# Redesigning a minibinder against a cyclic nucleotide-binding protein

Our target was a cyclic nucleotide-binding domain-containing protein from Betaproteobacteria. The site was a surface of beta strands and their neighbouring loops, and against it we had a helical minibinder of 81 residues. Every structure and every effect on binding here came from computational prediction, with nothing measured at the bench.

The target sequence: MSDDLDFSKPAGSPKPAAPAAAPQAPIYVPAIAKAFFESAGKEEQVAAGAVFFSENQKGGLFKKDKMYFLAEGQVGLFMQSKPIGTIKAGQIFGEMAAITESPRSATAAAQTPCKVISLDDKGFNAALQKKPEFALMMLGMLIQRLRGMMAKLSGVPSAGDVKESPRVFDKTLLASLTKGLGDQAQQRYDKGKVIMVAGQTGALMYVVLEGKVAISIRGAVVQYVGPGAVFGEMALIDQSPRAANAAAEADTILLGINRQVFLNLIKSDPTFGASLLTAVAERVRNTAAGVK

The starting binder: SEDELLEKEVERLLKKFRSGKEMSIQEIIKAMMVGAEMIKRGVSEKRLKEYKREFSKYLKSRGSTQDEVDEMFKENGMKDQ

This is the structural model for those sequences.
Amino acid sequence: MSDDLDFSKPAGSPKPAAPAAAPQAPIYVPAIAKAFFESAGKEEQVAAGAVFFSENQKGGLFKKDKMYFLAEGQVGLFMQSKPIGTIKAGQIFGEMAAITESPRSATAAAQTPCKVISLDDKGFNAALQKKPEFALMMLGMLIQRLRGMMAKLSGVPSAGDVKESPRVFDKTLLASLTKGLGDQAQQRYDKGKVIMVAGQTGALMYVVLEGKVAISIRGAVVQYVGPGAVFGEMALIDQSPRAANAAAEADTILLGINRQVFLNLIKSDPTFGASLLTAVAERVRNTAAGVK
Amino acid sequence: SEDELLEKEVERLLKKFRSGKEMSIQEIIKAMMVGAEMIKRGVSEKRLKEYKREFSKYLKSRGSTQDEVDEMFKENGMKDQ
Repeated sequence: MSDDLDFSKPAGSPKPAAPAAAPQAPIYVPAIAKAFFESAGKEEQVAAGAVFFSENQKGGLFKKDKMYFLAEGQVGLFMQSKPIGTIKAGQIFGEMAAITESPRSATAAAQTPCKVISLDDKGFNAALQKKPEFALMMLGMLIQRLRGMMAKLSGVPSAGDVKESPRVFDKTLLASLTKGLGDQAQQRYDKGKVIMVAGQTGALMYVVLEGKVAISIRGAVVQYVGPGAVFGEMALIDQSPRAANAAAEADTILLGINRQVFLNLIKSDPTFGASLLTAVAERVRNTAAGVK
Repeated sequence: SEDELLEKEVERLLKKFRSGKEMSIQEIIKAMMVGAEMIKRGVSEKRLKEYKREFSKYLKSRGSTQDEVDEMFKENGMKDQ
């Protein structure tokens, strides 16, 4: 049993974080991606012209979309049979649809003979156990993209439905974490109370234990967060100021999680890492839909 | 010869570009490969310009912008020098 799961240390201290640092989001490192895919993936050689996946293709109930690392060659991306981009050696592709269980947004086809390493769901979870730094790299890249899109959003309320964040913590993990962190990591907010303010420093991410939180940007609610879902993770992952405002939509109880507890969860529980990647990727997709 | 085979493929693809009929992804990939081979083998500048012009016209007829076409050519070794 790893000491990485020791939750006896105080977490969620109300003490303010250290002075804000410059953004430190991880840069894509091909070697980290390669090691991740090699740890549990399947090497494949693919002829020029072969299709990896097609635009609008969906995974079935028992068949998940694959994701790929391109070791050699070039892969073309196409929409409506028009070239829209190229994947070069050292890059990954197909990850967003696999992570979010959404239809493929483009067709990916080999432009040259290619060597790839593919991962299915089982391989992905196994690789997250062995190489958790990949999850941190991917989260950092997604959060950097999300911050950029959030800066472009209008402050006018959207006419469409505001989405609920997916659950990140299963009930068993959440119960264990809550017990381990103790009452001092919990904080109550009455309906209407402000939890975090955009631009301020923050040292914690939060899990909703009970209630509901509204996330807003320049006065417009962009997401709701319910029990088992998280918010405030962006500042924790990239150590930049809060990207959004958060306020209690109902009487709410939160569990505060500091960076050390977060990193330990990523290392020790690949389900948590995968669920968090999905939640952040969904925010990127939903935010992109609102940018005009 | 290999030069004759390349020229045969160039003619076939030019005919397809000019027809205006939608090309499959495999045919578009083949067109990219043939264009790169024309450069590698030193096909005349005039012939290469004709090929790129007709390919560009086809892609623009399908909704590509000139910038998208230029980037695709650059990424596939067909940048106009």

In the starting model, the binder's second helix lay against the target's Phe78, Ser81, Pro83 and Gln111, while its third and fourth helices reached Lys82, Pro83 and Thr86. At each step, a script made changes to the baseline, meaning the best design so far.

## 1. I28L/M33I/E75K

Honestly, the I28L/M33I/E75K mutant looked like a big setback for predicted binding. The binder's Ile28 had rested on the target's Ser81 and its Glu75 on Thr86, while Met33 hardly reached the target. Reversing the charge at 75 may have hurt, but the model found no reliable pose to inspect.

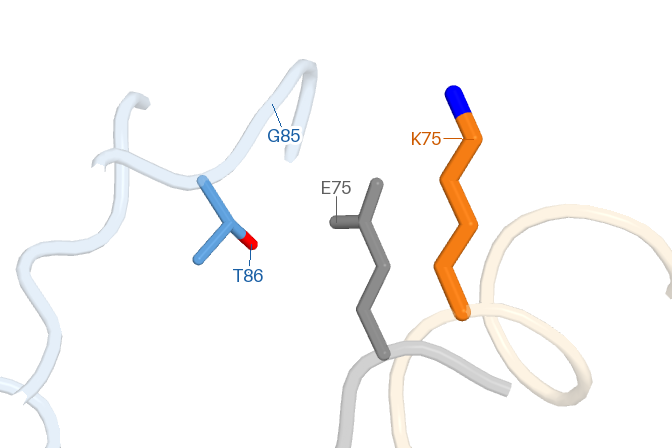
E75K near the target's Gly85 and Thr86, with the old side chain gray, the new one orange and target residues blue. In every panel, a dashed line is a polar contact in that particular model; the text goes by what most predictions agree on, which may be fewer bonds.

## 2. Q26W/I29M/R62L

Q26W/I29M/R62L left predicted affinity badly compromised. On the binder, Gln26 had hydrogen-bonded to the backbone of target Gly49, Ile29 had sat against Phe78 and Gln111, and Arg62 against Lys82. Bulky tryptophan and flexible methionine might have fitted poorly, though the placement was too uncertain to tell.

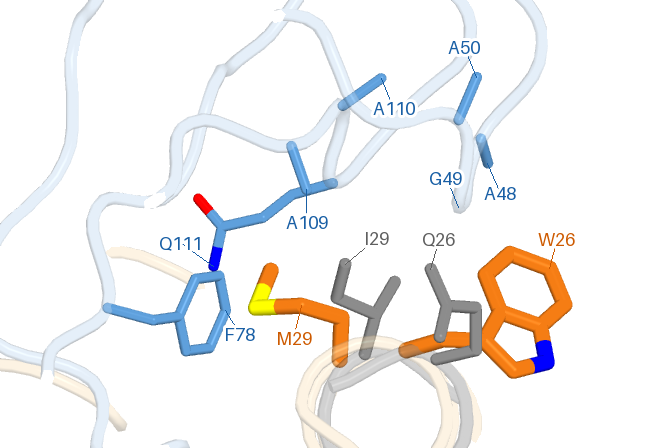
Q26W/I29M laid onto the earlier pose, near target Gly49, Phe78 and Gln111.

## 3. I25P/I28V/V43S

Here's the takeaway for I25P/I28V/V43S: predicted binding deteriorated sharply. The binder's Ile25 had nestled against target Phe78, Ser81 and Thr107, and Ile28 against Ser81; Val43 had no lasting contact. Proline lacks a backbone amide hydrogen and can distort a helix, which may be why no convincing complex emerged.

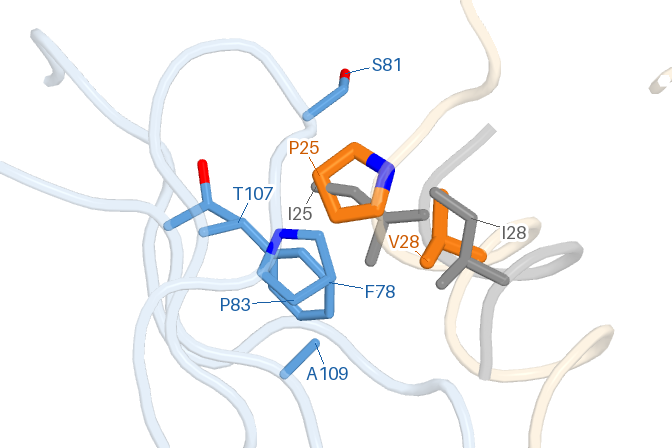
I25P/I28V beside target Phe78, Ser81, Pro83 and Thr107.

## 4. M23F/I29R/E75I

Predicted affinity after M23F/I29R/E75I was greatly reduced, and the binder had no settled position. Its Met23 had only grazed target Ser81, so the other changes were likelier suspects. They put a charge where Ile29 had met Phe78, and a hydrocarbon where Glu75 had met polar Thr86.

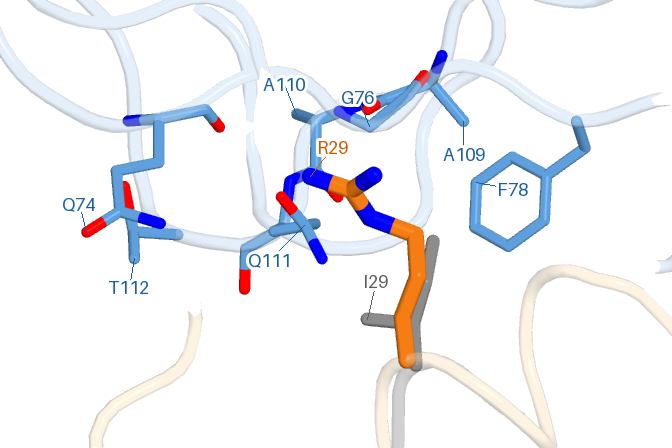
I29R overlaid on the earlier pose, among target Phe78, Ala109 and Gln111.

## 5. E22K/L59N/N76S

Frankly, E22K/L59N/N76S looked like a long way backward in the prediction, with no dependable pose. The binder's Glu22 and Asn76 had been marginal contacts, but Leu59 had leaned on target Pro83. Asparagine was plausibly a poor partner for that nonpolar ring.

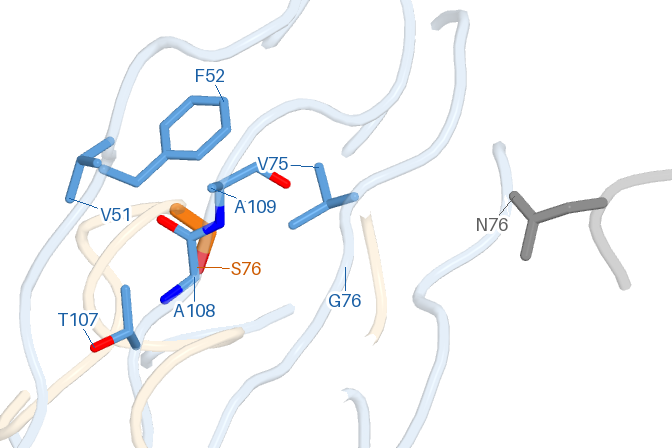
N76S laid onto the earlier pose, with target Val51, Gly76, Thr107 and Ala109.

## 6. I25P/Q26E/S64Y

With I25P/Q26E/S64Y, computed affinity was severely compromised, and the model could not place the binder. Proline again replaced the binder's Ile25. Glutamate at 26 also lacked the amide that had presumably donated a hydrogen bond to target Gly49. The binder's Ser64 had merely brushed Lys82.

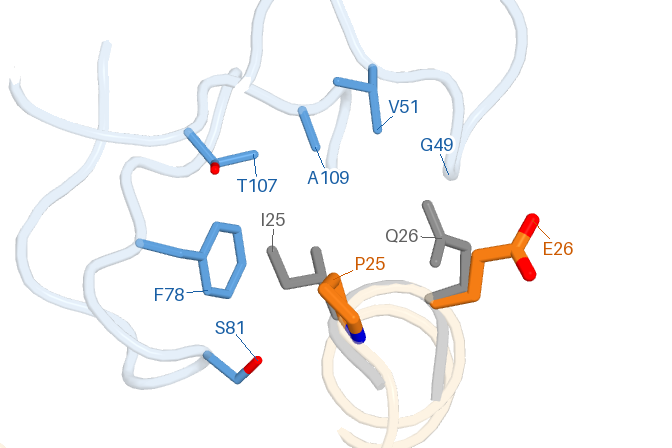
I25P/Q26E overlaid on the earlier pose, near target Gly49, Phe78, Ser81 and Thr107.

## 7. M33N/M72L/E75D

The takeaway for M33N/M72L/E75D was that predicted binding improved. Where the binder's Met33 had scarcely touched, Asn33 hydrogen-bonded to the backbone of target Gln111. Asp75 kept the contact with Thr86 and added a salt bridge to Lys88. Leu72 took over methionine's place on Pro83, although binder Met32 slipped off that ring.

The new polar pairings probably helped, but we could not divide the credit. All three changes entered the baseline.

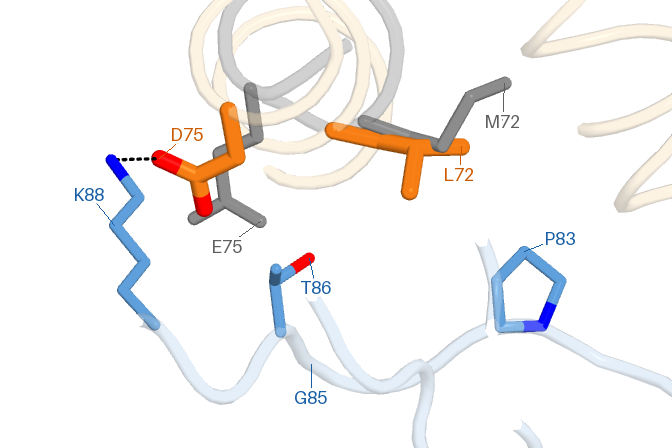
M72L/E75D against target Pro83, Gly85, Thr86 and Lys88.

## 8. I29V/N33S/N76T

After I29V/N33S/N76T, modelled affinity fell steeply, leaving no trustworthy pose. In the baseline, the binder's Ile29, Asn33 and Asn76 all met target Gln111, the asparagines through hydrogen bonds. Valine, serine and threonine may simply have been too short to reach.

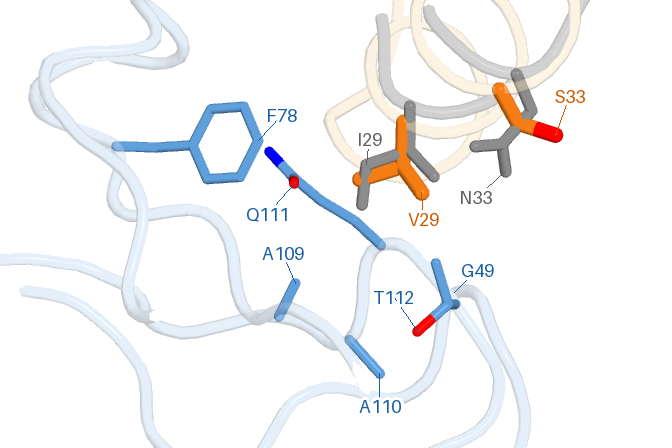
I29V/N33S near target Phe78, Ala110 and Gln111.

## 9. M32F/R62Q/N76K

Honestly, the M32F/R62Q/N76K mutant looked like an improvement in predicted binding. The binder's Met32 had been lying on target Gln111; Phe32 lay on Pro83, and aromatic rings often pack well against proline. Lys76 traded asparagine's hydrogen bond to Gln111 for one to Thr86, while still touching Gln111. Position 62 stayed at the fringe, near Lys82.

Elsewhere, the backbone of binder Ile29 gained a hydrogen bond to Gln111, and Leu72 reached Gly85, suggesting a snugger fit overall. This became the baseline.

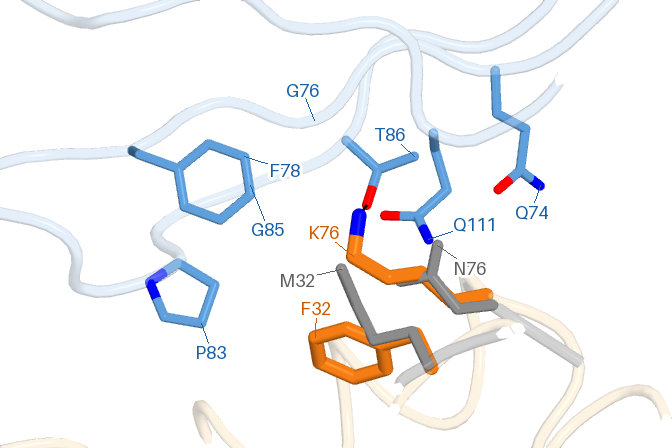
M32F/N76K with target Phe78, Pro83, Thr86 and Gln111.

## 10. I29L/N33S/D75L

Predicted affinity was heavily compromised by I29L/N33S/D75L, with no clear docking position. Leucine at binder position 75 could not form the salt bridge to target Lys88. The other changes reshaped the side chain on Phe78 and removed the amide bonded to Gln111. Any of these could have mattered.

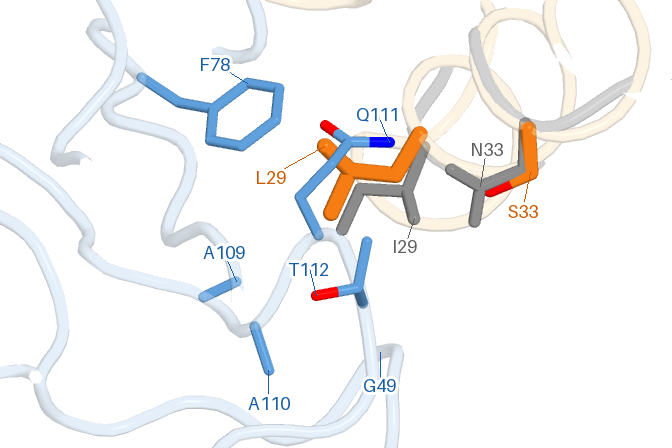
I29L/N33S laid onto the earlier pose, beside target Phe78 and Gln111.

## 11. I25V/E68F/L72I

For I25V/E68F/L72I, the message was that predicted binding deteriorated drastically. Valine trimmed the binder side chain touching target Phe78, Ser81 and Thr107, and isoleucine shifted the branch of the one on Pro83 and Gly85. The binder's Glu68 had only skimmed Lys82. Without a credible pose, the cause stayed open.

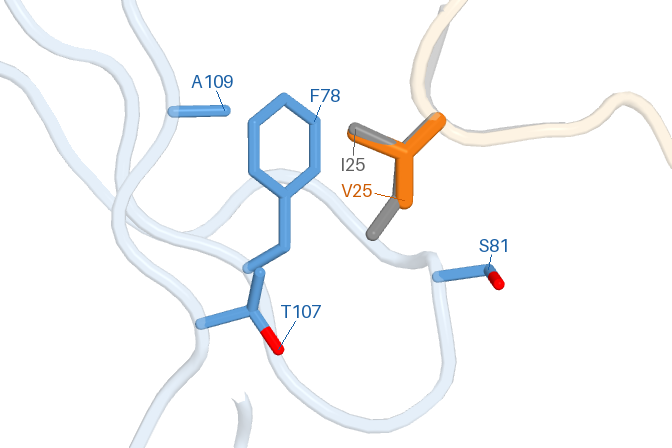
I25V overlaid on the earlier pose, near target Phe78, Ser81 and Thr107.

## 12. E22Q/I28Q/L72I

Affinity after E22Q/I28Q/L72I was predicted to be reduced. The binder's Ile28 had by now been touching target Phe78 and Pro83; Gln28 kept Phe78 and bonded to the backbone of Ser81, but lost Pro83. Ile72 retained Pro83 and Gly85 and added Ile84, while Gln22 remained peripheral.

Binder Ile25 also let go of Ser81, and Asp75 lost its backbone hydrogen bond to Gln74. The new contacts apparently did not repay those losses, so the baseline stood.

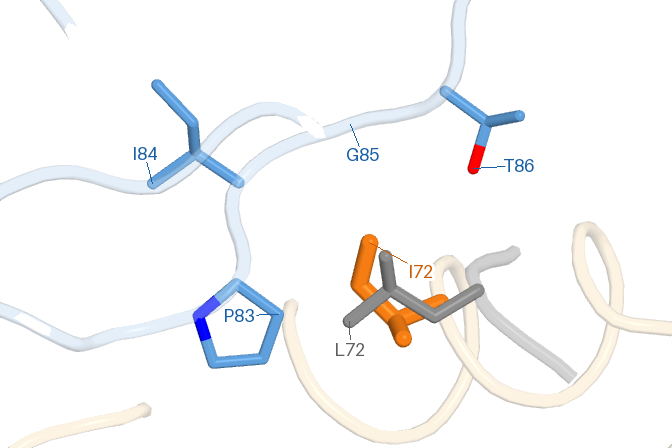
L72I along target Pro83, Ile84, Gly85 and Thr86.

## 13. F32H/L59M/E68R

To be honest, F32H/L59M/E68R looked like a major setback in the model, which settled on no pose. The binder's Phe32 and Leu59 had both pressed on target Pro83, with Glu68 out at the edge. A more polar ring and a floppier chain may have covered the proline less well.

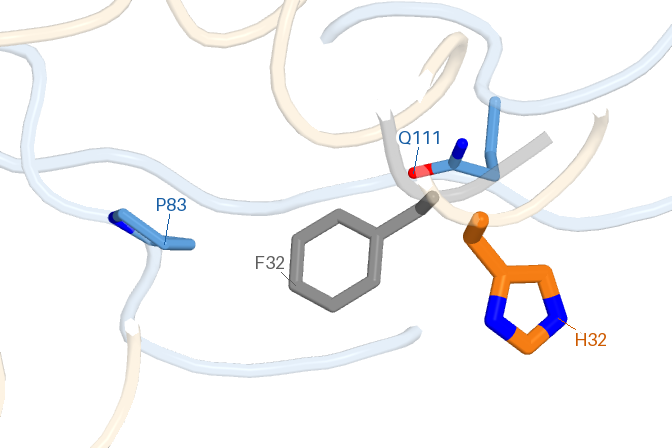
F32H laid onto the earlier pose, near target Pro83 and Gln111.

## 14. E22H/L72F/D75E

With E22H/L72F/D75E, predicted affinity was essentially unaltered. The binder's Phe72 kept target Pro83, left Gly85 and reached Phe78 and Gln111. Glu75 touched Gln74 but gave up Thr86 and the Lys88 salt bridge, while His22 only brushed Ser81.

Around them, binder Ile28 lost Phe78 and Pro83, and Ile29 lost its bond to Gln111 but met Gly49. Gains and losses seemed to cancel, and the baseline stayed.

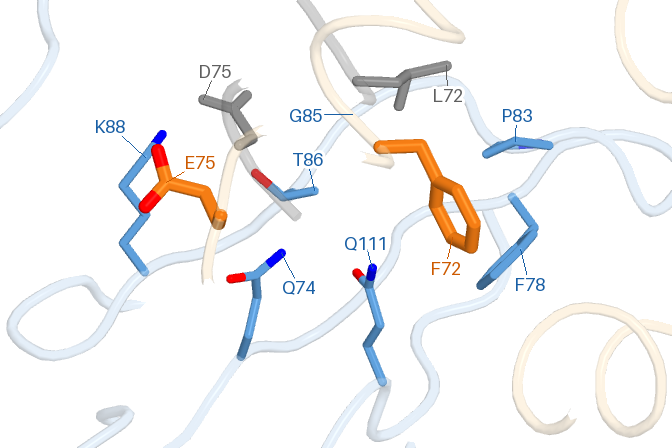
L72F/D75E among target Gln74, Phe78, Pro83, Lys88 and Gln111.

## 15. Q26Y/D75N/K76L

Here's the takeaway for Q26Y/D75N/K76L: modelled binding deteriorated greatly, with no reliable complex. The binder lost the amide bonded to target Gly49, the charge paired with Lys88 and the amine bonded to Thr86. Disturbing those polar links together was probably too much.

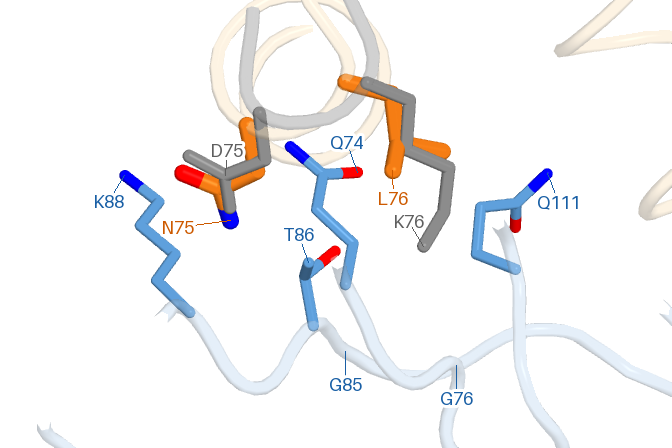
D75N/K76L overlaid on the earlier pose, near target Gln74, Thr86, Lys88 and Gln111.

## 16. I28L/I29V/S64E

Expected affinity after I28L/I29V/S64E was far lower, and the binder's position was unresolved. Its Ile28 and Ile29 had shared target Phe78, so even these conservative swaps may have spoiled a close fit. The new charge at 64, at the margin near Lys82, could also have contributed.

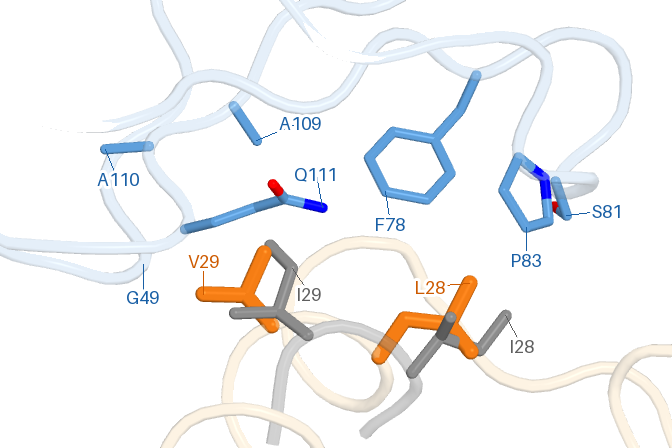
I28L/I29V around target Phe78, Pro83 and Gln111.

## 17. K15R/E22K/V69I

Honestly, K15R/E22K/V69I looked like an improvement in computed binding. The binder's Glu22 had only grazed target Gln80 and Ser81, whereas Lys22 hydrogen-bonded to the backbone of Gln80, as a long amine-tipped chain can. Binder Lys76 stopped packing against Gln111 but hydrogen-bonded to it. Positions 15 and 69 made no steady contact before or after.

Lys22 was the visible explanation, though it was never tested alone and had also appeared in step 5, which fared badly. All three changes were kept.

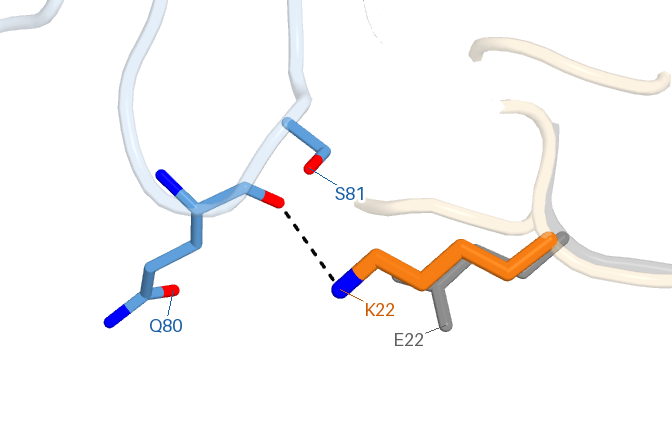
E22K beside target Gln80 and Ser81.

## What this target wanted

The best design came from step 17 and carried the changes from steps 7 and 9. It was predicted to bind far better than the start, with a confidently modelled interface.

The final binder: SEDELLEKEVERLLRKFRSGKKMSIQEIIKAFNVGAEMIKRGVSEKRLKEYKREFSKYLKSQGSTQDEIDELFKDKGMKDQ

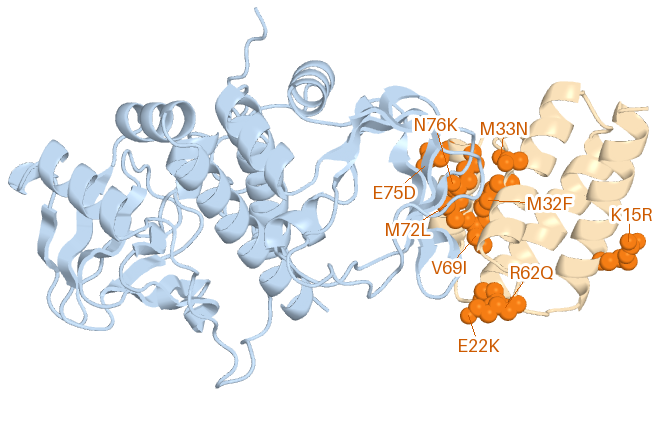
The whole final complex, with the target pale blue, the binder pale orange and side chains that differ from the start as orange spheres.

Because changes always came in groups, each preference here is an inference. The predictions favored a hydrophobic centre, with binder Ile25, Ile28 and Ile29 around target Phe78, and Ile28, Phe32, Leu59 and Leu72 around Pro83. Phenylalanine at 72 was tolerated in one combination.

Around that centre, they favored polar side chains able to reach a partner: binder Lys22 for the backbone of target Gln80, Gln26 for the backbone of Gly49, Asn33 for Gln111, and Lys76 for Thr86 and Gln111. At 75 they favored an acid, with aspartate reaching Lys88.

The predictions argued against replacing the three central isoleucines, even with valine or leucine, and against proline in the second helix. They also disfavored polar substitutes facing Pro83, shorter side chains at 33 and 76, replacing Gln26, and losing the negative charge at 75.